Client: The target is the molybdenum cofactor carrier from Glomeromycetes.

Target sequence: MFLTIRSGGQTGVDRATLDAALDYNNTITKDNVKKSFFIHVTGWCPKGRLAEDGSISLRYPLIETPTSLYSERTEWNIRDADATMVLLLSATTPPDHGTNFTIEKANQLQKPSKIIFLDDNIITNINEVLYWINVNKIKTLNVAGSRESNCSGIYIKAYEFVSTLLEKRRTEE

Starting minibinder: MASSKMTAAERRQVDRLVAYFKRAVAEGRAERSEYMFLRRIQRAKDGLLSDGQRGAIRQLDRKAR

Predicted structure:
């Protein structure tokens, strides 16, 4: 069972991951569910809390990297996780530059990575991710993927995916 | 800060959108994830909405009309 989720705070996949995890924790706390199901939420963001929609809200428990470079906070999120899950819409669309950078950096740092296409069957994708987490003994998962300006609607798909993943993680314990 | 109670107007909006997207999904005009997102909000015991959820609700409302 993974215990920590990390993200970079950008629109789209990053923001959806943070929102889903924080909202999940609120349901756990208010329903008196076991604290062992709680997920620790963290991540690096660029100096200045930069994202394409402005400054990242202080609601998100992110720490600033020394520079304003997106590449630095991306690398640090990969470095500080056991593995990186990359959420994309479809296999038929080439990954954008930021997604390619993430995959290449994970390989350079010898960190497991897995690409998930959100237009595929959600149950199959969730079972595949949970299996991958288990066999790689992942405790800290970094989540990356498309920003909203590059893939309209990706926030909603990523939010549902991460919420379902956290719920399924809980019920398999 | 970023999460607050859903207003009565927002609750009515979410209920309307759940009904719309349930039918839209059945007719192949919308994604199941769009329906499930709204359903999750509708069923939340604490009635809290984050800024991200409010933005997504506005986006889905525009798609519905």
């Amino acid at each position: 069972m993974f215990l920590t989720i990390r993200s970079g705070g950008q629109t789209g996949v990053d923001r959806a991951t943070l929102d889903a995890a924080l909202d999940y924790n609120n349901t756990i706390t208010k329903d008196n569910v076991k604290k062992s199901f709680f997920i620790h939420v963290t991540g690096w963001c660029p100096k200045g809390r930069l994202a394409e929609d402005g400054s990242i809200s202080l609601r998100y428990p992110l720490i600033e990297t020394p520079t304003s470079l997106y590449s630095e906070r991306t690398e640090w999120n990969i470095r500080d996780a056991d593995a990186t899950m990359v959420l994309l819409l479809s296999a038929t669309t080439p990954p954008d530059h930021g997604t390619n950078f993430t995959i290449e950096k994970a390989n350079q740092l010898q960190k497991p990575s897995k690409i998930i296409f959100l237009d595929d069957n959600i149950i199959t994708n969730i079972n595949e991710v949970l299996y991958w987490i288990n066999v790689n003994k992942i405790k800290t998962l970094n989540v990356a993927g498309s920003r909203e300006s590059n893939c309209s609607g990706i926030y909603i798909k990523a939010y549902e995916f991460v919420s379902t993943l956290l719920e399924k993680r809980r019920t398999e314990e | 800060m970023a999460s607050s109670k859903m207003t009565a107007a927002e609750r009515r909006q979410v209920d309307r959108l759940v009904a719309y997207f349930k039918r839209a999904v059945a007719e192949g005009r919308a994604e199941r994830s769009e329906y499930m997102f709204l359903r999750r909000i509708q069923r939340a015991k604490d009635g809290l909405l984050s800024d991200g959820q409010r933005g997504a609700i506005r986006q889905l409302d525009r798609k519905a009309r």

Consultant: Every structure and binding outcome here is computed, not measured.

Client: The first step swaps binder alanine 2 to aspartate, in a loop resting against target Arg59. What's the binding verdict?

Consultant: No real change is predicted, so the starting design remains the working design. Asp2 still meets Arg59 and adds a hydrogen bond to target Ser57, which may be worth little at a flexible chain end.

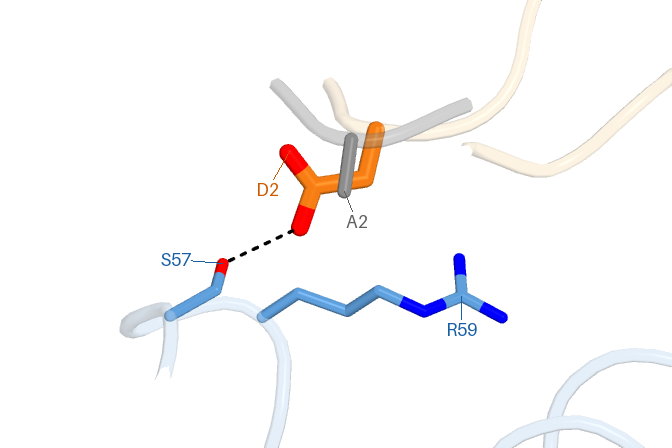
Alanine 2 to aspartate near Ser57 and Arg59, with the old side chain gray, the new one orange and target residues blue. Throughout, dashed lines are the polar contacts of just the one model drawn; the text goes by what most predictions agree on, which may be fewer bonds.

Client: In the binder's third helix, Gln53 hydrogen-bonds to target Asp23 and Tyr159 and leans on the latter. Does glutamine 53 to lysine make it stick better?

Consultant: Yes, predicted binding improves greatly, and this becomes the working design. Lys53 forms a salt bridge with Asp23 and a backbone hydrogen bond with target Tyr155, while still lying against Tyr159. Binder Gln59 also gains a hydrogen bond to target Glu148. Lysine probably suits the site by pairing a positive tip for the acid with a carbon stem for the ring.

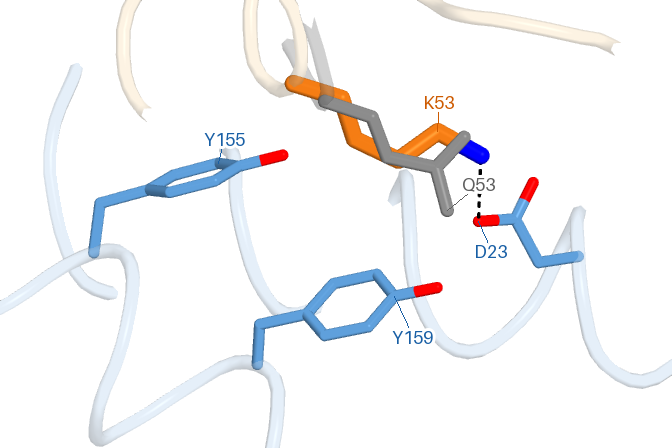
Glutamine 53 to lysine, with target Asp23, Tyr155 and Tyr159.

Client: Met36, in the binder's second helix, sits against target Glu160. Does binding rise with methionine 36 to arginine?

Consultant: No, it is predicted to fall sharply, with no reliable bound structure, so Met36 stays. A nearby acid does not guarantee a useful salt bridge. Perhaps arginine crowds binder Arg40, which already pairs with Glu160.

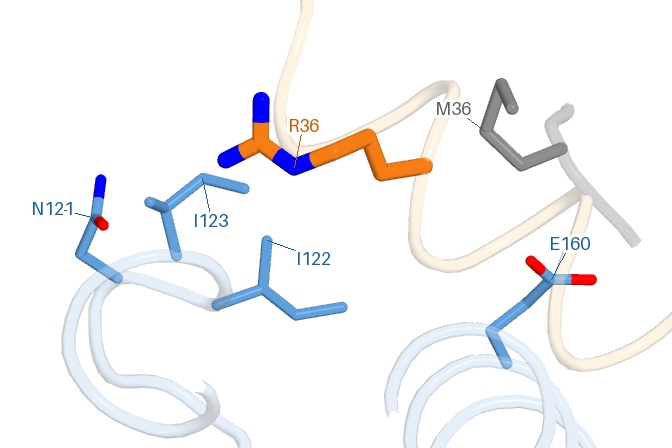
Methionine 36 to arginine, overlaid on the earlier pose, with target Asn121, Ile122, Ile123 and Glu160.

Client: The binder's loop residue Glu31 salt-bridges target Lys157, and its third-helix Leu60 contacts target Ile156. How do glutamate 31 to glutamine and leucine 60 to phenylalanine affect complex formation?

Consultant: It is predicted to be strongly disfavoured, and both swaps are dropped. No dependable pose emerges. Lost charge or a ring too bulky for Ile156 could be responsible, but this step cannot separate them.

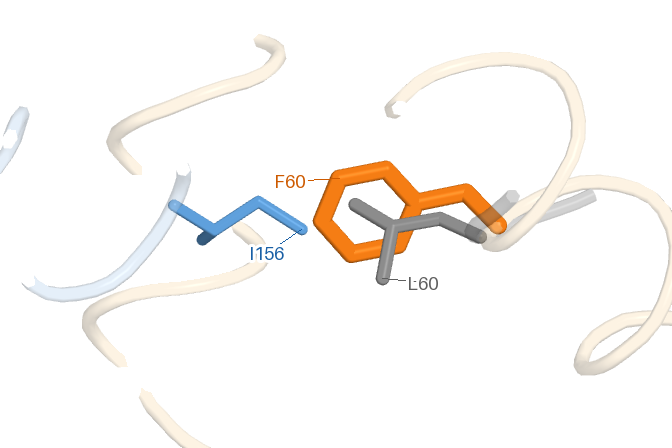
Leucine 60 to phenylalanine, with target Ile156.

Client: Binder Lys53 engages target Asp23, Tyr155 and Tyr159. What's the verdict on lysine 53 to aspartate?

Consultant: Much weaker predicted binding, with the binder's placement uncertain. Aspartate would put a negative charge near Asp23 and shorten the stem that lies against Tyr159. Lysine stays.

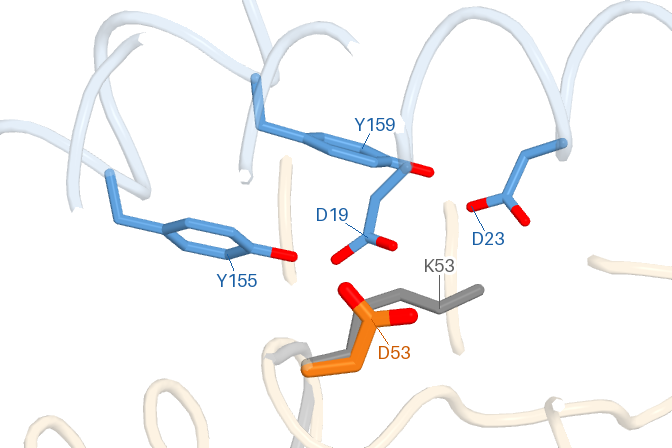
Lysine 53 to aspartate, overlaid on the earlier pose, with target Asp19, Asp23, Tyr155 and Tyr159.

Client: Leu48, in a binder loop, has no lasting contact with the target. Does leucine 48 to phenylalanine help it stick?

Consultant: Yes, modelled binding improves, and Phe48 joins the working design. It makes no consistent target contact either, so the contacts don't explain the gain. The ring might steady the binder's own loop.

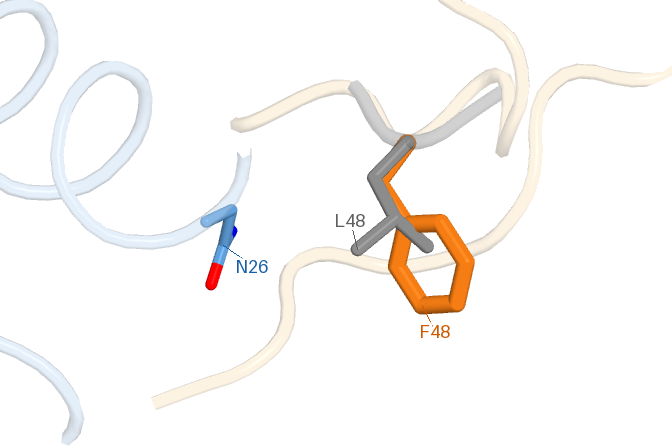
Leucine 48 to phenylalanine, with target Asn26.

Client: Phe37, in the binder's second helix, nestles against target Tyr155, Ile156 and Tyr159. Does binding rise after phenylalanine 37 to tyrosine?

Consultant: No, it drops steeply in the prediction, and no trustworthy complex appears. This largely nonpolar patch may offer neither room nor a partner for the added hydroxyl. Phe37 is kept.

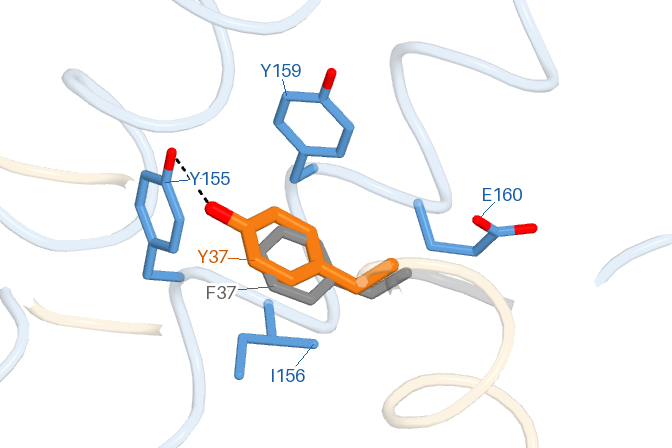
Phenylalanine 37 to tyrosine, with target Tyr155, Ile156, Tyr159 and Glu160.

Client: Binder Glu31 has its salt bridge to target Lys157. What does glutamate 31 to serine do to complex formation?

Consultant: It is predicted to be essentially unaffected, and the working design stands. Ser31 only grazes Lys157, so the bridge seems dispensable, perhaps because water competes for both charges.

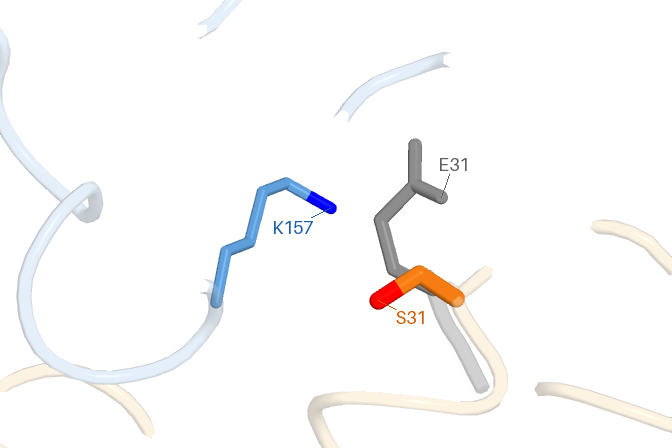
Glutamate 31 to serine, with target Lys157.

Client: In the binder's loops, Ser4 has no regular target contact and Ser50 hydrogen-bonds to target Asp19. What's the verdict on serine 4 to glutamine with serine 50 to phenylalanine?

Consultant: Far weaker computed binding and no settled pose, so neither is adopted. I suspect Phe50, which replaces a hydrogen-bonding hydroxyl with a bulky ring, but neither swap is isolated.

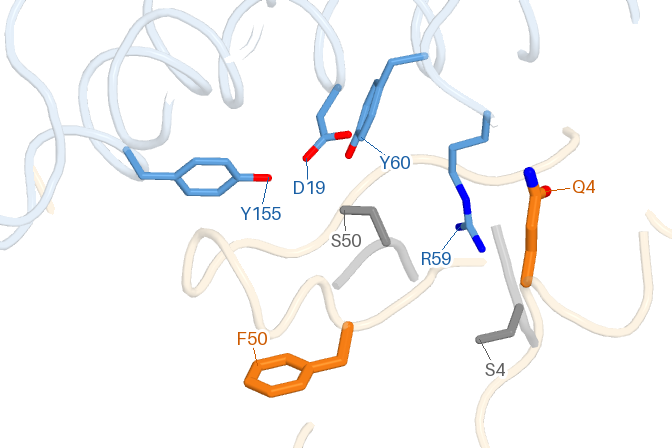
Serine 50 to phenylalanine and serine 4 to glutamine, overlaid on the earlier pose, with target Asp19, Arg59, Tyr60 and Tyr155.

Client: The binder's loop residue Leu49 makes no persistent target contact. Does leucine 49 to threonine give a better hold?

Consultant: No, predicted binding gets much worse, and the pose becomes unreliable. Target contacts offer no explanation. Leucine may support the binder's fold in a way the smaller, more polar threonine cannot. It stays.

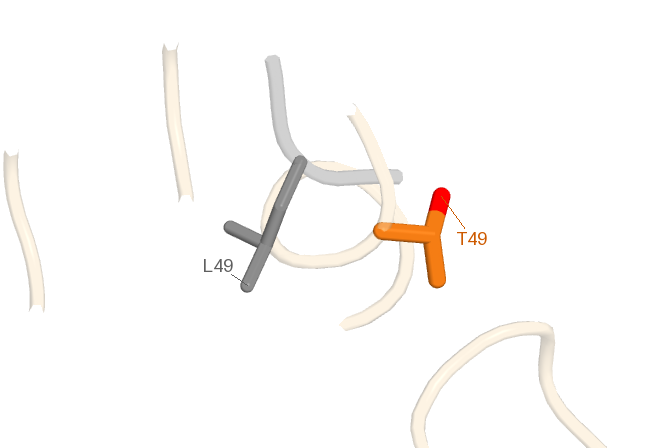
Leucine 49 to threonine, overlaid on the earlier pose, with no target residue close enough to draw.

Client: Binder Lys53 pairs with target Asp23, lies against Tyr155 and Tyr159, and has its backbone hydrogen bond with Tyr155. Does lysine 53 to arginine raise binding?

Consultant: No, a large fall is predicted, so lysine remains. Arg53 keeps the salt bridge and both touches and hydrogen-bonds to Tyr159, but loses Tyr155. Binder Phe37 picks up target Glu160, while hydrogen bonds from binder Arg40 to target Thr164 and binder Gln59 to target Glu148 disappear. The broader head probably shifts the fit, so charge alone seems insufficient.

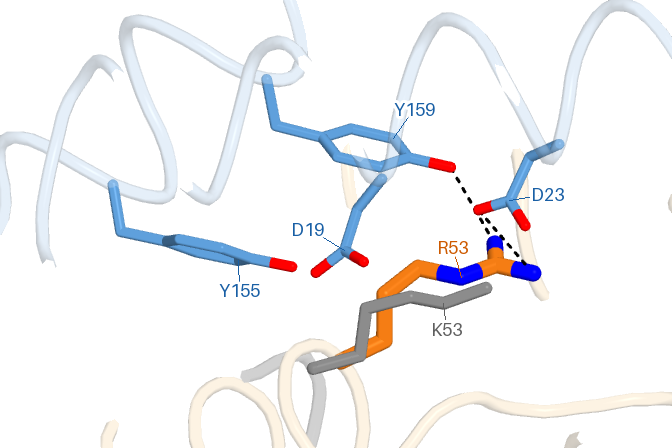
Lysine 53 to arginine, with target Asp19, Asp23, Tyr155 and Tyr159.

Client: With Phe48 now present, and binder Lys53 still on target Asp23 and both tyrosines, how does lysine 53 to aspartate affect complex formation?

Consultant: Again it is predicted to be heavily disfavoured, without a credible pose, and the swap is discarded. Phe48 apparently cannot offset the likely repulsion from Asp23.

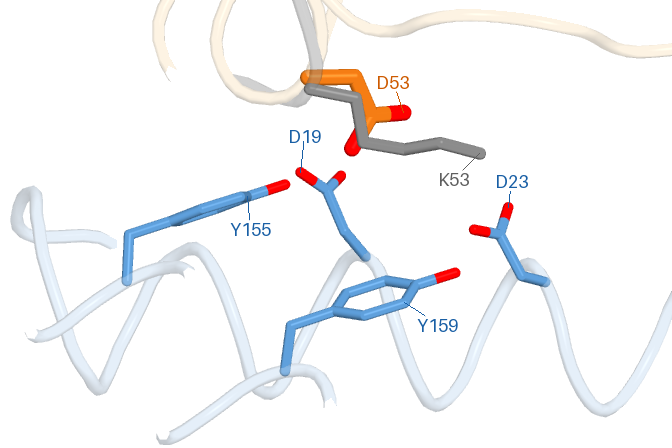
Lysine 53 to aspartate, overlaid on the earlier pose, with target Asp19, Asp23, Tyr155 and Tyr159.

Client: Binder Ala2 just brushes target Arg59, and binder Ser50 hydrogen-bonds to target Asp19. Your verdict on alanine 2 to glutamine plus serine 50 to tryptophan?

Consultant: Much weaker expected binding, with no clear docking, so both are dropped. Position 2 tolerated aspartate, and both designs with a ring at 50 fare badly. That points toward Trp50 without proving it.

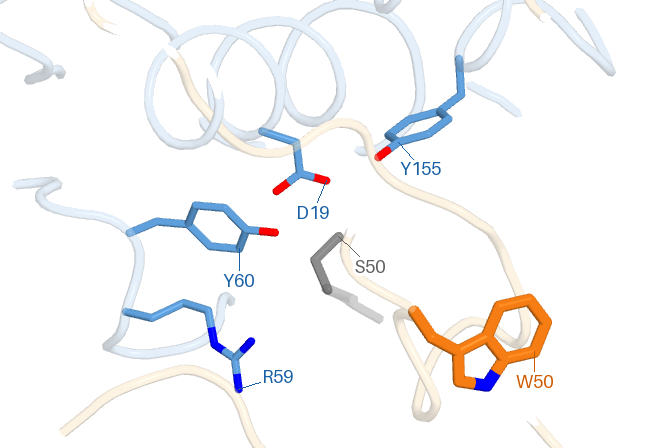
Serine 50 to tryptophan, overlaid on the earlier pose, with target Asp19, Arg59, Tyr60 and Tyr155.

Client: Binder Glu31 pairs with target Lys157, and Ala56, in the binder's third helix, tucks against target Tyr155 and Ile156. Do glutamate 31 to serine and alanine 56 to valine improve sticking?

Consultant: No, they make modelled binding far worse and leave the pose unresolved. Neither is kept. Since Ser31 alone made little difference, Val56 is the likely cause: its branched side chain may overfill a snug spot, and it suits a helix less well.

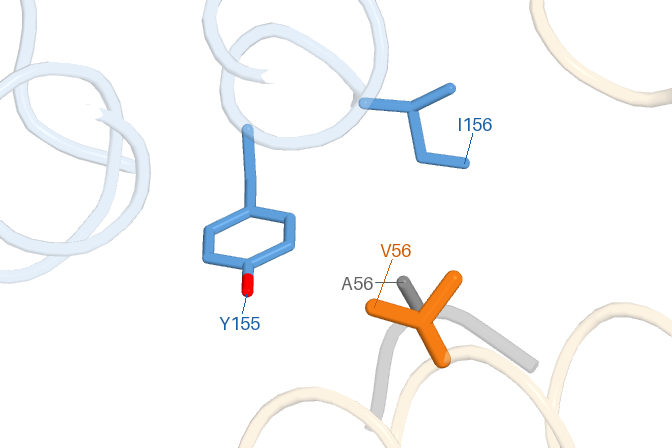
Alanine 56 to valine, with target Tyr155 and Ile156.

Client: Binder Phe37 contacts target Tyr155, Ile156 and Tyr159, and the binder's loop residue Asp46 touches target Lys30. Does binding rise with phenylalanine 37 to tyrosine and aspartate 46 to tyrosine?

Consultant: No, it is computed to fall a long way, with no convincing complex, and the working design is unchanged. Tyr37 does that alone, so this says little about Tyr46.

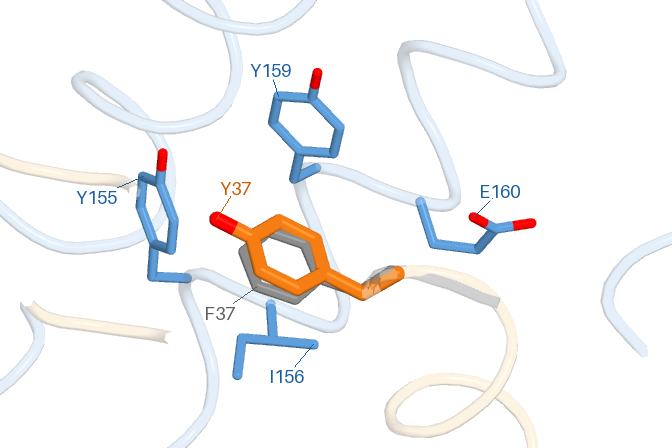
Phenylalanine 37 to tyrosine, with target Tyr155, Ile156, Tyr159 and Glu160.

Client: Ser33, in the binder's second helix, rests on target Glu160, while Gly55, in its third, has no stable target contact. How do serine 33 to alanine and glycine 55 to lysine affect complex formation?

Consultant: It is predicted to be favoured, and both enter the working design. Ala33 touches target Lys157 as well as Glu160, and Lys55 salt-bridges target Asp53. Binder Glu31 now rests against Lys157, and binder Gln59 loses its hydrogen bond to target Glu148. The new charge pair may help, and both new residues suit helices better, but the credit cannot be divided.

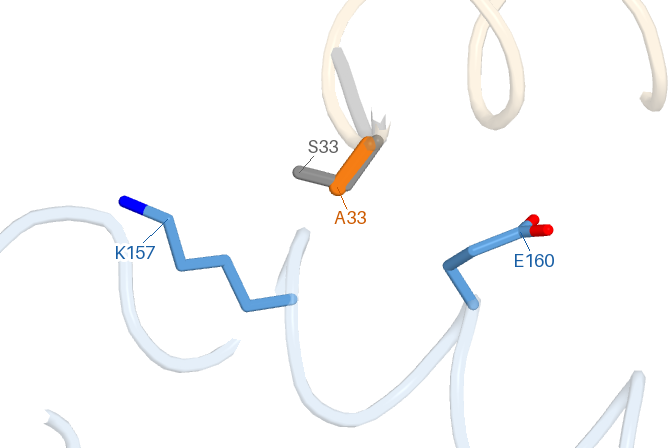
Serine 33 to alanine, with target Lys157 and Glu160.

Client: With binder Glu31 resting against target Lys157, what's the verdict on glutamate 31 to serine?

Consultant: No real change in predicted binding, so Glu31 stays. Ser31 hydrogen-bonds to Lys157, while binder Ser3 loses its hydrogen bond to target Arg59. Once more, the charge at 31 seems optional.

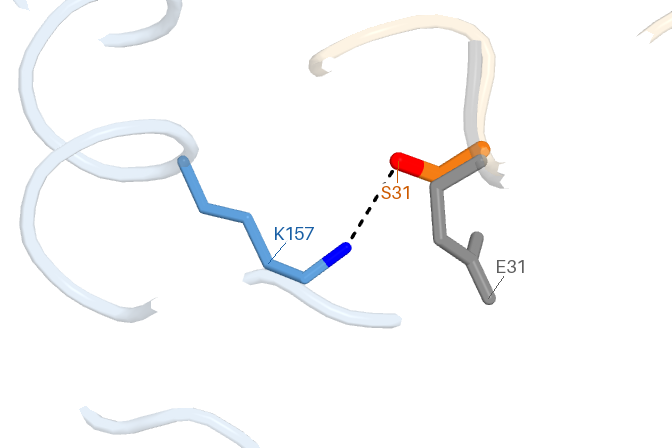
Glutamate 31 to serine, with target Lys157.

Client: Which design comes out best overall?

Consultant: The one carrying glutamine 53 to lysine, leucine 48 to phenylalanine, serine 33 to alanine and glycine 55 to lysine. It is predicted to bind far better than the start, with a confidently modelled interface.

Final sequence: MASSKMTAAERRQVDRLVAYFKRAVAEGRAERAEYMFLRRIQRAKDGFLSDGKRKAIRQLDRKAR

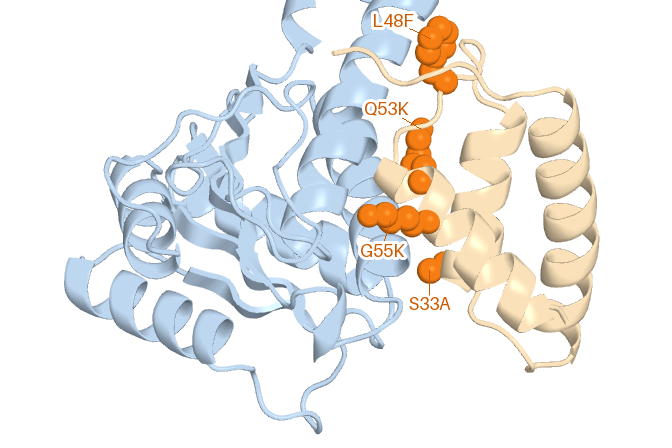
The whole final complex, with the target pale blue, the binder pale orange and side chains that differ from the start as orange spheres.

Client: So what does this target want from a binder?

Consultant: The predictions favor a close nonpolar fit around target Tyr155, Ile156 and Tyr159, using phenylalanine at binder position 37, probably a small alanine at 56, and Leu60 alongside. They favor lysine specifically at 53, facing target Asp23.

Around that patch, binder Arg40 pairs with target Glu160 and Glu167, and binder Lys45 with target Asp31, though neither is varied. Methionine is preferred at 36, and a small hydrogen-bonding serine seems to suit 50, by target Asp19. Ala33 and Lys55 are favored as a pair. Phe48 and Leu49 appear to matter indirectly, while positions 2 and 31 allow some variation.

The predictions argue against aspartate or arginine at 53, arginine at 36, tyrosine at 37 and threonine at 49, and, less certainly, against extra bulk at 50, 56 and 60.